Client: The target is a bacterial thioredoxin-dependent peroxiredoxin: MLQIGDQAPDFTLKTTTGDSFRLSEQRGQRAIVLYFYPKDDTPGCTAEACSFRDQYQDFQDLGAEVVGVSSDSEASHQKFTQKHRLPFPLLADVGGQVRKLYEVPRALLGLLPGRVTFVIDKEGMIRYIFNSMNRATDHVETAKKVLAELNQA

The starting antibody Fv is: VH: EVQLVESGGGVVQPGRSLRLSCAASGFGDGSYQDHWVRQAPGKGLEWVAVIRKNGDNIYYADSVKGRFTISRDNSKSTLYLQMNNLRAEDTAVYYCARSEIVEVPDSSGYLGSIYYWGQGTLVTVSS VL: QSVLTQPPSVSAAPGQKVTISCSGSRSNIGLFGVSWYQQLPGTAPKLLIYDNSNRPSGIPDRFSGSKSGTSATLGITGLQTGDEADYYCGTWDLRLFGRVFGGGTKLTVL

Modelled complex:
Amino acid sequence: MLQIGDQAPDFTLKTTTGDSFRLSEQRGQRAIVLYFYPKDDTPGCTAEACSFRDQYQDFQDLGAEVVGVSSDSEASHQKFTQKHRLPFPLLADVGGQVRKLYEVPRALLGLLPGRVTFVIDKEGMIRYIFNSMNRATDHVETAKKVLAELNQA
Amino acid sequence: EVQLVESGGGVVQPGRSLRLSCAASGFGDGSYQDHWVRQAPGKGLEWVAVIRKNGDNIYYADSVKGRFTISRDNSKSTLYLQMNNLRAEDTAVYYCARSEIVEVPDSSGYLGSIYYWGQGTLVTVSS
Amino acid sequence: QSVLTQPPSVSAAPGQKVTISCSGSRSNIGLFGVSWYQQLPGTAPKLLIYDNSNRPSGIPDRFSGSKSGTSATLGITGLQTGDEADYYCGTWDLRLFGRVFGGGTKLTVL
């Protein structure tokens, strides 16, 4: 299980526009809120994504980028992004290799992919892990609280 | 039966070095972190250092950074604390401890609690 | 000194209830689960409560834990003379980047 203090494992995935996103290229630039969610266009995932959208300026003001990850296709992500006007990238982890790399636990006795948010600082270190299937929008509020505390210096 | 057993404590003069050992036995293959936690006579607990099972994720309390080194030898199931440039304020009982990572739905902060503790070994730093 | 604040001592009679408070901040108790440890005289600490309110196997339900905001509370009911010990709260601190403990509370059963 990944822990607080681990270097976030590097990966490259395609975004909604077909561009590549590589996590290590963000190092030195910004903090990353990397959130894994079960599936596009489900009620919990929609609420989570829309809450990140509605608070996106707050994350930018805190020096962070928001990045969503699911095993849905690029095409599914395009539809989900367009439908809800999501201003942040969704990454296509087809086959679940990055989810496995991050050791994201499954939910409901293994029936569903889990919902986990990693707050990664600009040095690439995992500073917080929030695991909750039922409290989808609390991922957003928790990530903001963590970033605010990290910026107090 | 799981067990953590510290050794290597003793009386040393300030500025000298000492190495503590902790032998682990009876544990399964799960993910865990090992800790050193110390307790000065009549005082409370102070976390000192942590290392993960595979030898990474190493962190120190500010009071010991640059002087102490935590390490492990998995072939011997042994945790170490190398203590250099010892000071009077390092006088304490040093506990070896182990935390297991527990995945709990709707929990926050994946930091396992320190479930297993050794009996402690006394280090006295005096002139 | 200790990052988390506990009262130095509490006391109550056998059979009664006591609570022990632990006061922290947004960077520790406000973000991370709280554990409680019992240290009987001359022994190593023992885990009583983890992740705010959970009991490990073998810990009786007269020990309870809770958290509100940046504070946590250990509750002990049905006090027994064997409960005389030092009690510590502990958690992680985001900014210090390490584990932190309270200063400890000595429980006396009168």

Where do they meet?

Consultant: The site spans the target's N-terminal residues M1 to D6, the strand from M125 to S132, and the helix carrying K145, V146 and E149. Numbering is sequential along each chain; binder residues carry VH or VL, and the rest are the target's. All structures and binding effects here are computed predictions, not experimental findings.

Client: The first round is R to Y at position 95 of VL. The arginine salt-bridges E149 and hydrogen-bonds Q152. Does this enhance binding?

Consultant: No, it greatly reduces predicted binding. Tyrosine hydrogen-bonds E149 and packs against it and A153, but VH E103 and VH D106 lose contacts. The ring may shift the whole fit.

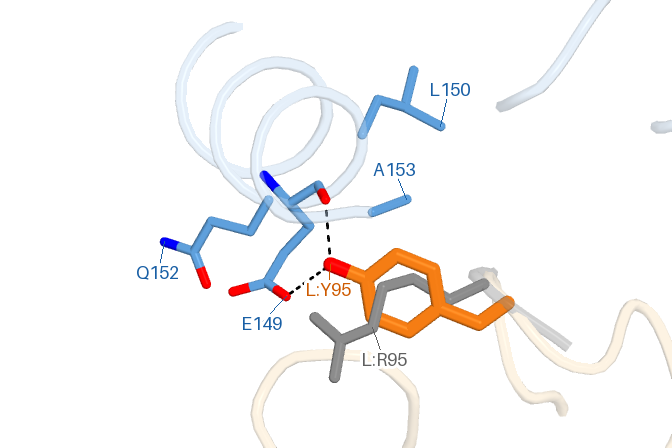
VL R95Y near E149 and A153, with the old side chain gray, the new one orange and target residues blue. These views use one predicted model apiece and draw its polar contacts as dashes; the text goes by what most predictions agree on, which may be fewer bonds.

Client: Does F to R at position 32 of VL, where the ring rests on I4 and Y128, make the binder less effective?

Consultant: Yes, far less effective in the prediction, with no reliable placement on the target. This greasy patch probably cannot accommodate a charge.

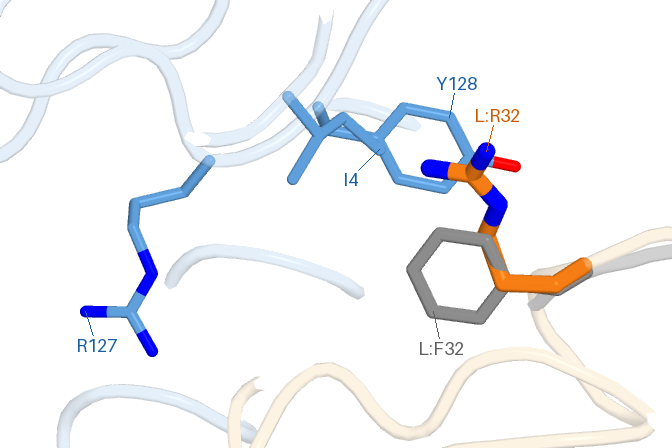
VL F32R overlaid on the earlier pose, near I4 and Y128.

Client: VL R26 packs against E149 and forms a salt bridge with it. Is R to V at position 26 going to bind worse?

Consultant: No, it is predicted to bind better, and becomes the running best. Valine packs against K145 and E149, and VH R52 gains a hydrogen bond to Q3. Covering those side chains' carbon stems, without a positive charge near K145, may outweigh an exposed salt bridge.

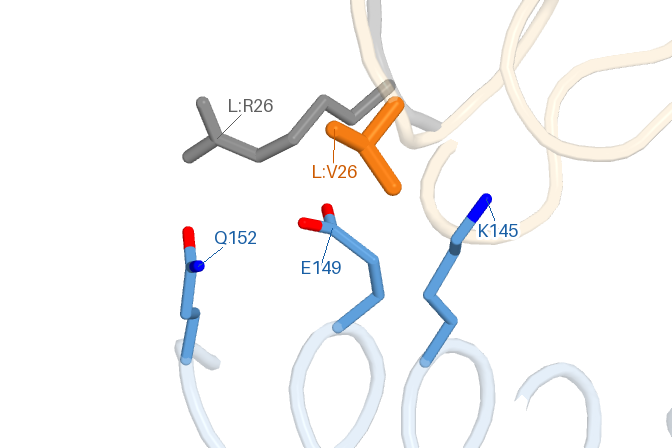
VL R26V beside K145 and E149.

Client: VH N57 hydrogen-bonds D6 and the I4 backbone. Any benefit from N to E at position 57?

Consultant: None. It's a severe predicted liability, leaving the docking uncertain. Glutamate probably repels D6, which already has VH D56 nearby.

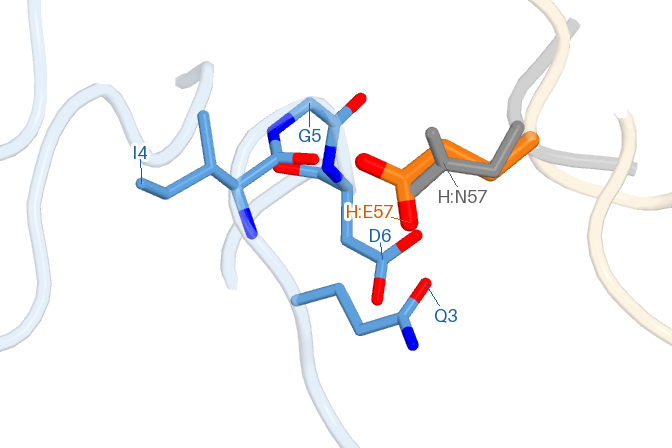
VH N57E overlaid on the earlier pose, near I4 and D6.

Client: VH R52 salt-bridges D6 and hydrogen-bonds Q3 and the M1 backbone. True or false: R to L at position 52 changes binding very little.

Consultant: False; predicted binding deteriorates. Leucine packs against G5 but cannot supply those polar interactions.

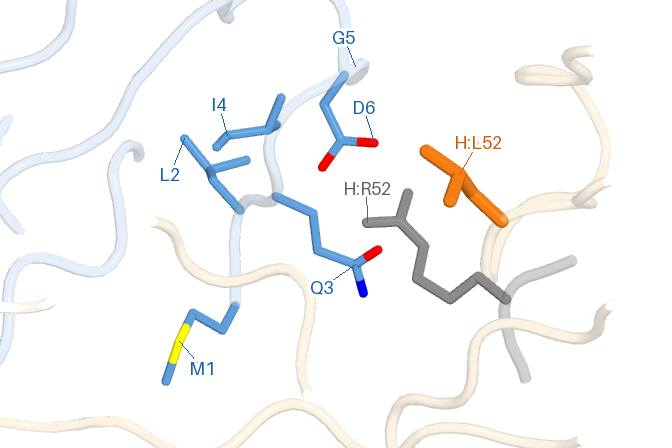
VH R52L near M1, Q3, G5 and D6.

Client: Does R to Q at position 52 of VH, replacing that same network, enhance binding?

Consultant: No, computed binding falls sharply. Glutamine only grazes Q3 and D6. Polarity alone seems insufficient; arginine's reach and charge probably both matter.

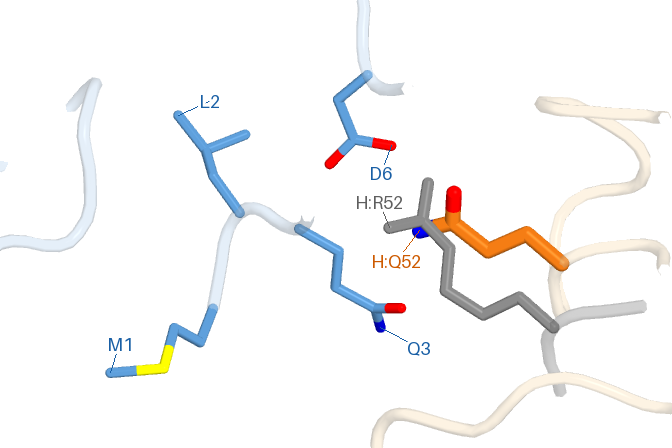
VH R52Q near Q3 and D6.

Client: This round combines S to N at position 31 of VH with, in VL, L to F at 31, L to M at 94 and R to E at 95. The serine has no stable contact. The leucines flank V146, their backbones bonding to Y128 and R127 respectively, and the arginine rests on E149 and Q152. Is the binder less effective?

Consultant: Yes, much less by prediction, and no dependable pose emerges. Glutamate might repel E149, but no substitution can be singled out.

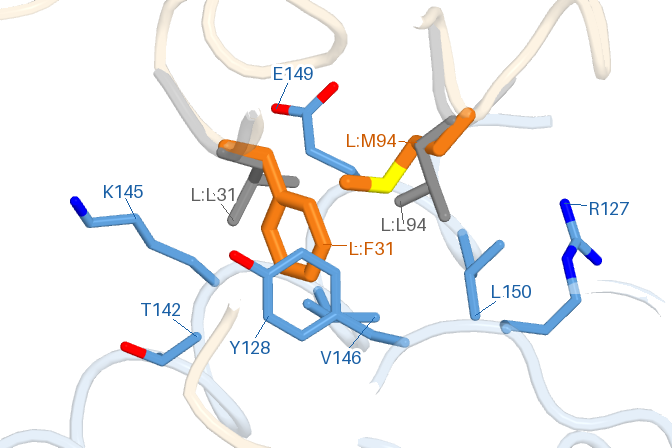
VL L31F and L94M overlaid on the earlier pose, near R127, Y128 and V146.

Client: Take Y to G at position 59, D to E at 106 and S to F at 108 in VH, plus L to S at 94 in VL. In order, the originals grip G5; bond to N131, S132 and R135; brush Y128 and I129; and pack on R127, V146, E149 and L150. Will this bind worse?

Consultant: Yes, far worse in the model. VH E106 keeps a bond to S132 and VH F108 meets F130 and R135, but VH G59 and VL S94 contribute little contact. Trimming two well-packed side chains may outweigh the additions.

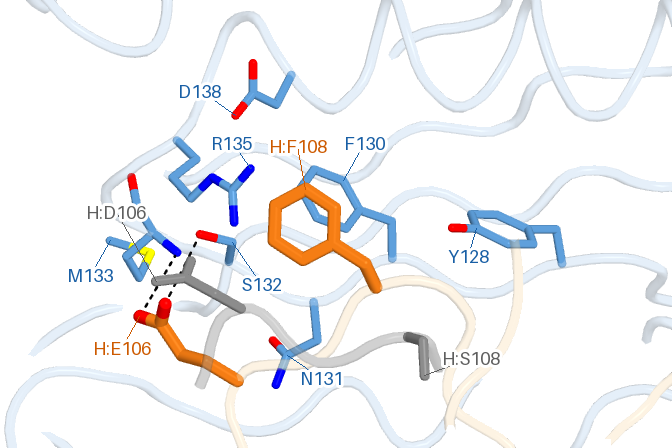
VH D106E and S108F near F130, S132 and R135.

Client: Any benefit from F to L at position 32 of VL, replacing the ring against I4 and Y128?

Consultant: None; it's a predicted liability. Leucine keeps Y128 but loses I4, suggesting that spanning both takes size as well as hydrophobicity.

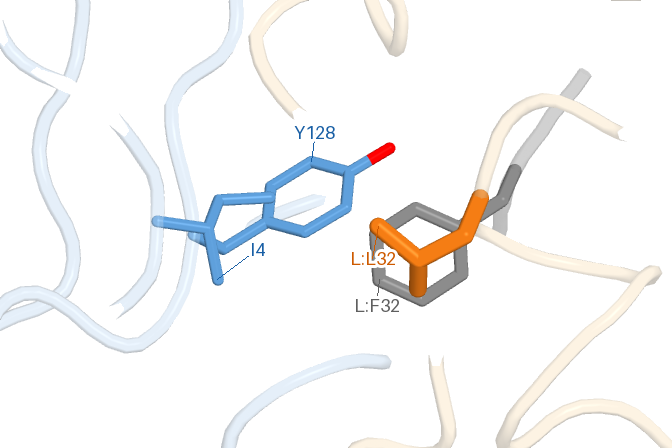
VL F32L near I4 and Y128.

Client: VL V26 lies against K145 and E149. True or false: V to S at position 26 changes binding very little.

Consultant: False; modelled binding declines. Serine hydrogen-bonds E149 but gives up the packing. As with arginine, a polar link seems worth less here than compact nonpolar contact.

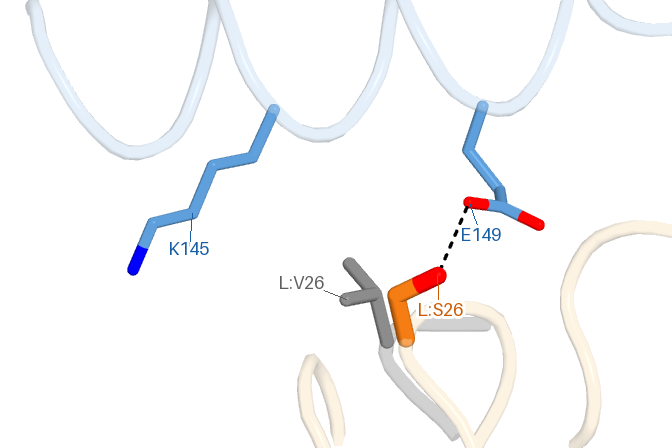
VL V26S beside K145 and E149.

Client: Consider Y to N at position 59 and I to V at 101 in VH, with G to N at 30 and L to Y at 31 in VL. The originals respectively grip G5, pack on Q3, skim K145, and sit against Y128, K145 and V146. Does this enhance binding?

Consultant: No, predicted binding drops steeply. VH V101 touches M1 and Q3, but neither asparagine holds a contact, and VL Y31 misses K145. Losing the G5 contact again is one possible cause.

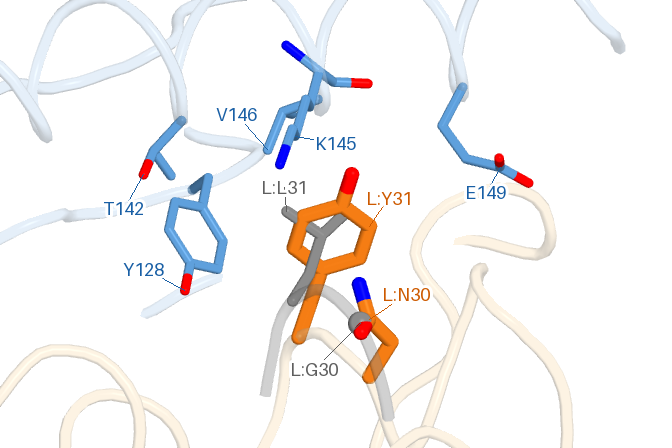
VL L31Y and G30N near Y128, K145 and V146.

Client: Now P to R at position 105 of VH, with W to Y at 92, R to V at 95 and F to L at 97 in VL. The proline grazes N131 and the tryptophan I4; the arginine packs on E149 and Q152, the phenylalanine on I4, G5, M125 and R127. Is the binder less effective?

Consultant: No, it is predicted to be more effective, and all four enter the running best. VL Y92 packs on I4 and VL V95 on A153, while VH R105 only skims R106 and N131, and VL L97 skims M125 and R127. These contacts don't clearly explain the gain, and no substitution can be credited alone.

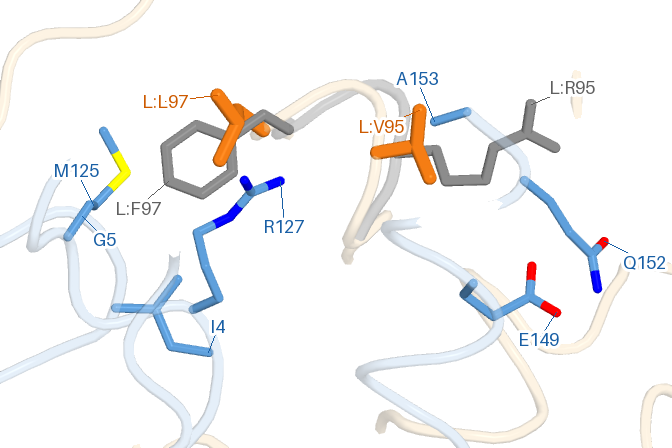
VL F97L and R95V near M125, R127 and A153.

Client: VL L97 only brushes M125 and R127. Is L to D at position 97 going to bind worse?

Consultant: Yes, much worse as computed, with no trustworthy pose. Despite nearby R127, a charge is probably costly in these partly hydrophobic surroundings.

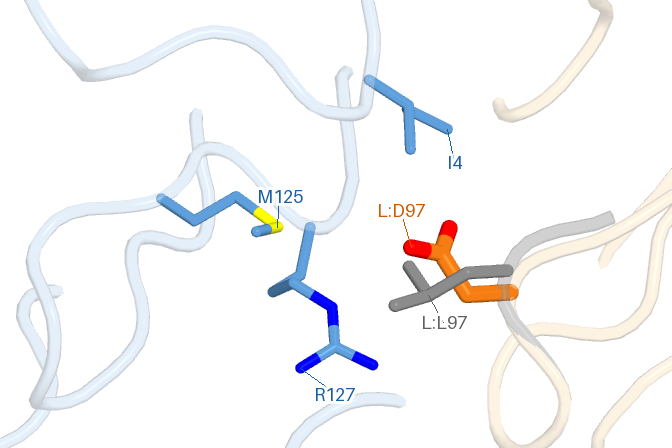
VL L97D overlaid on the earlier pose, near I4, M125 and R127.

Client: In VH, take Q to N at position 33, R to Q at 52, S to M at 108 and G to W at 109. The originals respectively touch Q3; hold M1, Q3 and D6; graze Y128 to F130; and pair with the I129 backbone. Any benefit?

Consultant: None. It's a major predicted liability. VH N33 and VH Q52 contact Q3, VH M108 reaches I4, Y128 and I129, and VH W109 meets M1 and P105. The D6 salt bridge and I129 pairing vanish. The position 52 substitution already hurts alone, so it probably contributes.

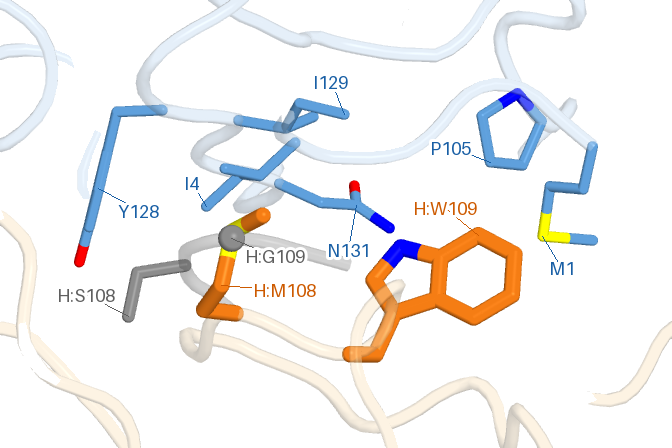
VH G109W and S108M near M1, I4, P105 and I129, with the old binder overlaid on the new pose.

Client: Consider Q to Y at position 33, I to M at 101 and G to I at 109 in VH, plus L to V at 94 in VL. The originals respectively touch Q3; touch M1 and Q3; pair with I129; and cover R127, V146 and L150. True or false: binding changes very little.

Consultant: False; predicted binding weakens. VH Y33 bonds to Q3 and VH I109 packs on I4 and Y128, but VH M101 loses M1, the I129 pairing disappears, and VL V94 misses V146 and L150. Any of these losses could matter.

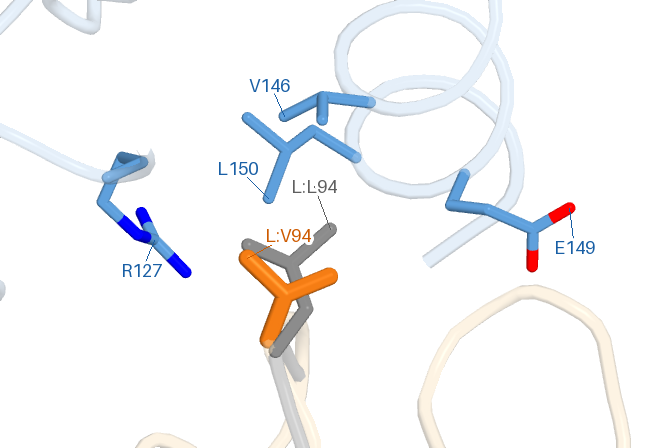
VL L94V near R127, V146 and L150.

Client: Take S to N at position 108 of VH, with L to P at 31, F to E at 32 and L to V at 94 in VL. The serine skims the strand; the others pack around I4, R127, Y128 and the helix. Does this enhance binding?

Consultant: No, predicted binding plunges, and the placement is uncertain. Disturbing several hydrophobic contacts together is a plausible cause, though individual effects remain unresolved.

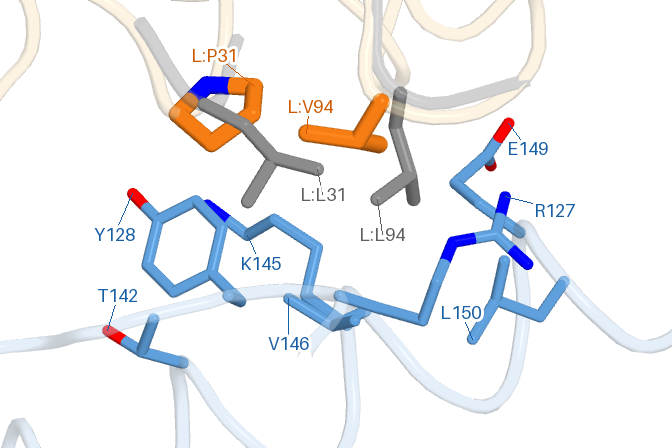
VL L94V and L31P overlaid on the earlier pose, near R127, Y128 and V146.

Client: VH S108 lightly contacts Y128, I129 and F130. Does S to M at position 108 alone make the binder less effective?

Consultant: No; it is about equally effective in the prediction, so serine stays. Methionine packs on F130, but VH I101 loses M1 and VH E103 loses P105, perhaps cancelling the gain.

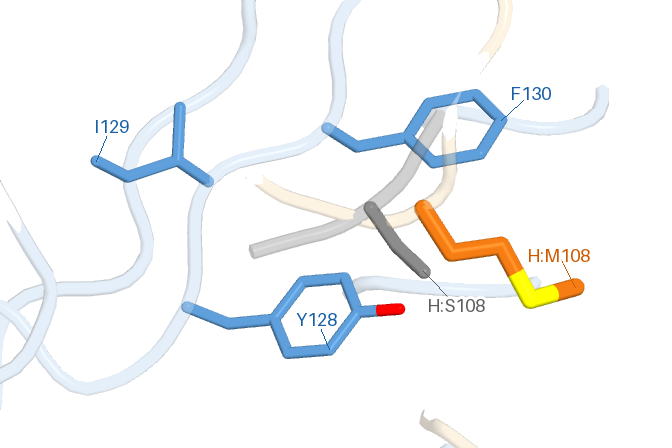
VH S108M near Y128, I129 and F130.

Client: Which design is best overall?

Consultant: The one carrying VH R105 with VL V26, Y92, V95 and L97. Its interface is confidently modelled, and it is predicted to bind far better than the start: VH: EVQLVESGGGVVQPGRSLRLSCAASGFGDGSYQDHWVRQAPGKGLEWVAVIRKNGDNIYYADSVKGRFTISRDNSKSTLYLQMNNLRAEDTAVYYCARSEIVEVRDSSGYLGSIYYWGQGTLVTVSS VL: QSVLTQPPSVSAAPGQKVTISCSGSVSNIGLFGVSWYQQLPGTAPKLLIYDNSNRPSGIPDRFSGSKSGTSATLGITGLQTGDEADYYCGTYDLVLLGRVFGGGTKLTVL

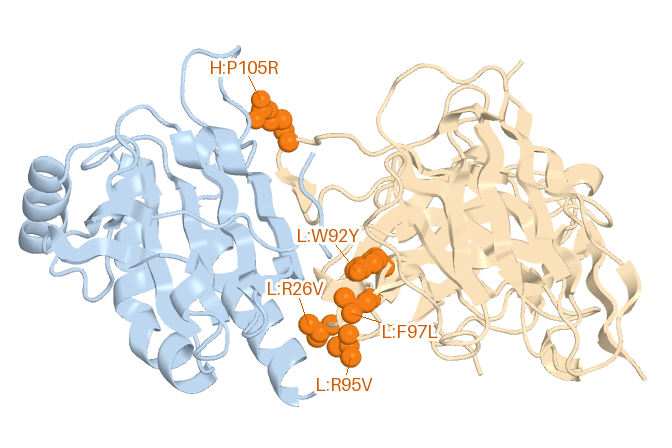
The final complex, target pale blue and binder pale orange, with side chains that differ from the start as orange spheres.

Client: What does this target want?

Consultant: The predictions favor long, positive VH R52 and neutral, polar VH N57 at D6, large hydrophobic VL F32 across I4 and Y128, and compact nonpolar VL V26 against the helix. Less directly, combined substitutions support keeping VH Y59 on G5, the VL leucines at 31 and 94 around V146, and the backbone pairing of VH D106 and G109 with the strand. VH position 108 tolerates methionine. The predictions disfavor acids at VH 57 or VL 97, arginine at VL 32, tyrosine at VL 95, and shortening well-packed side chains.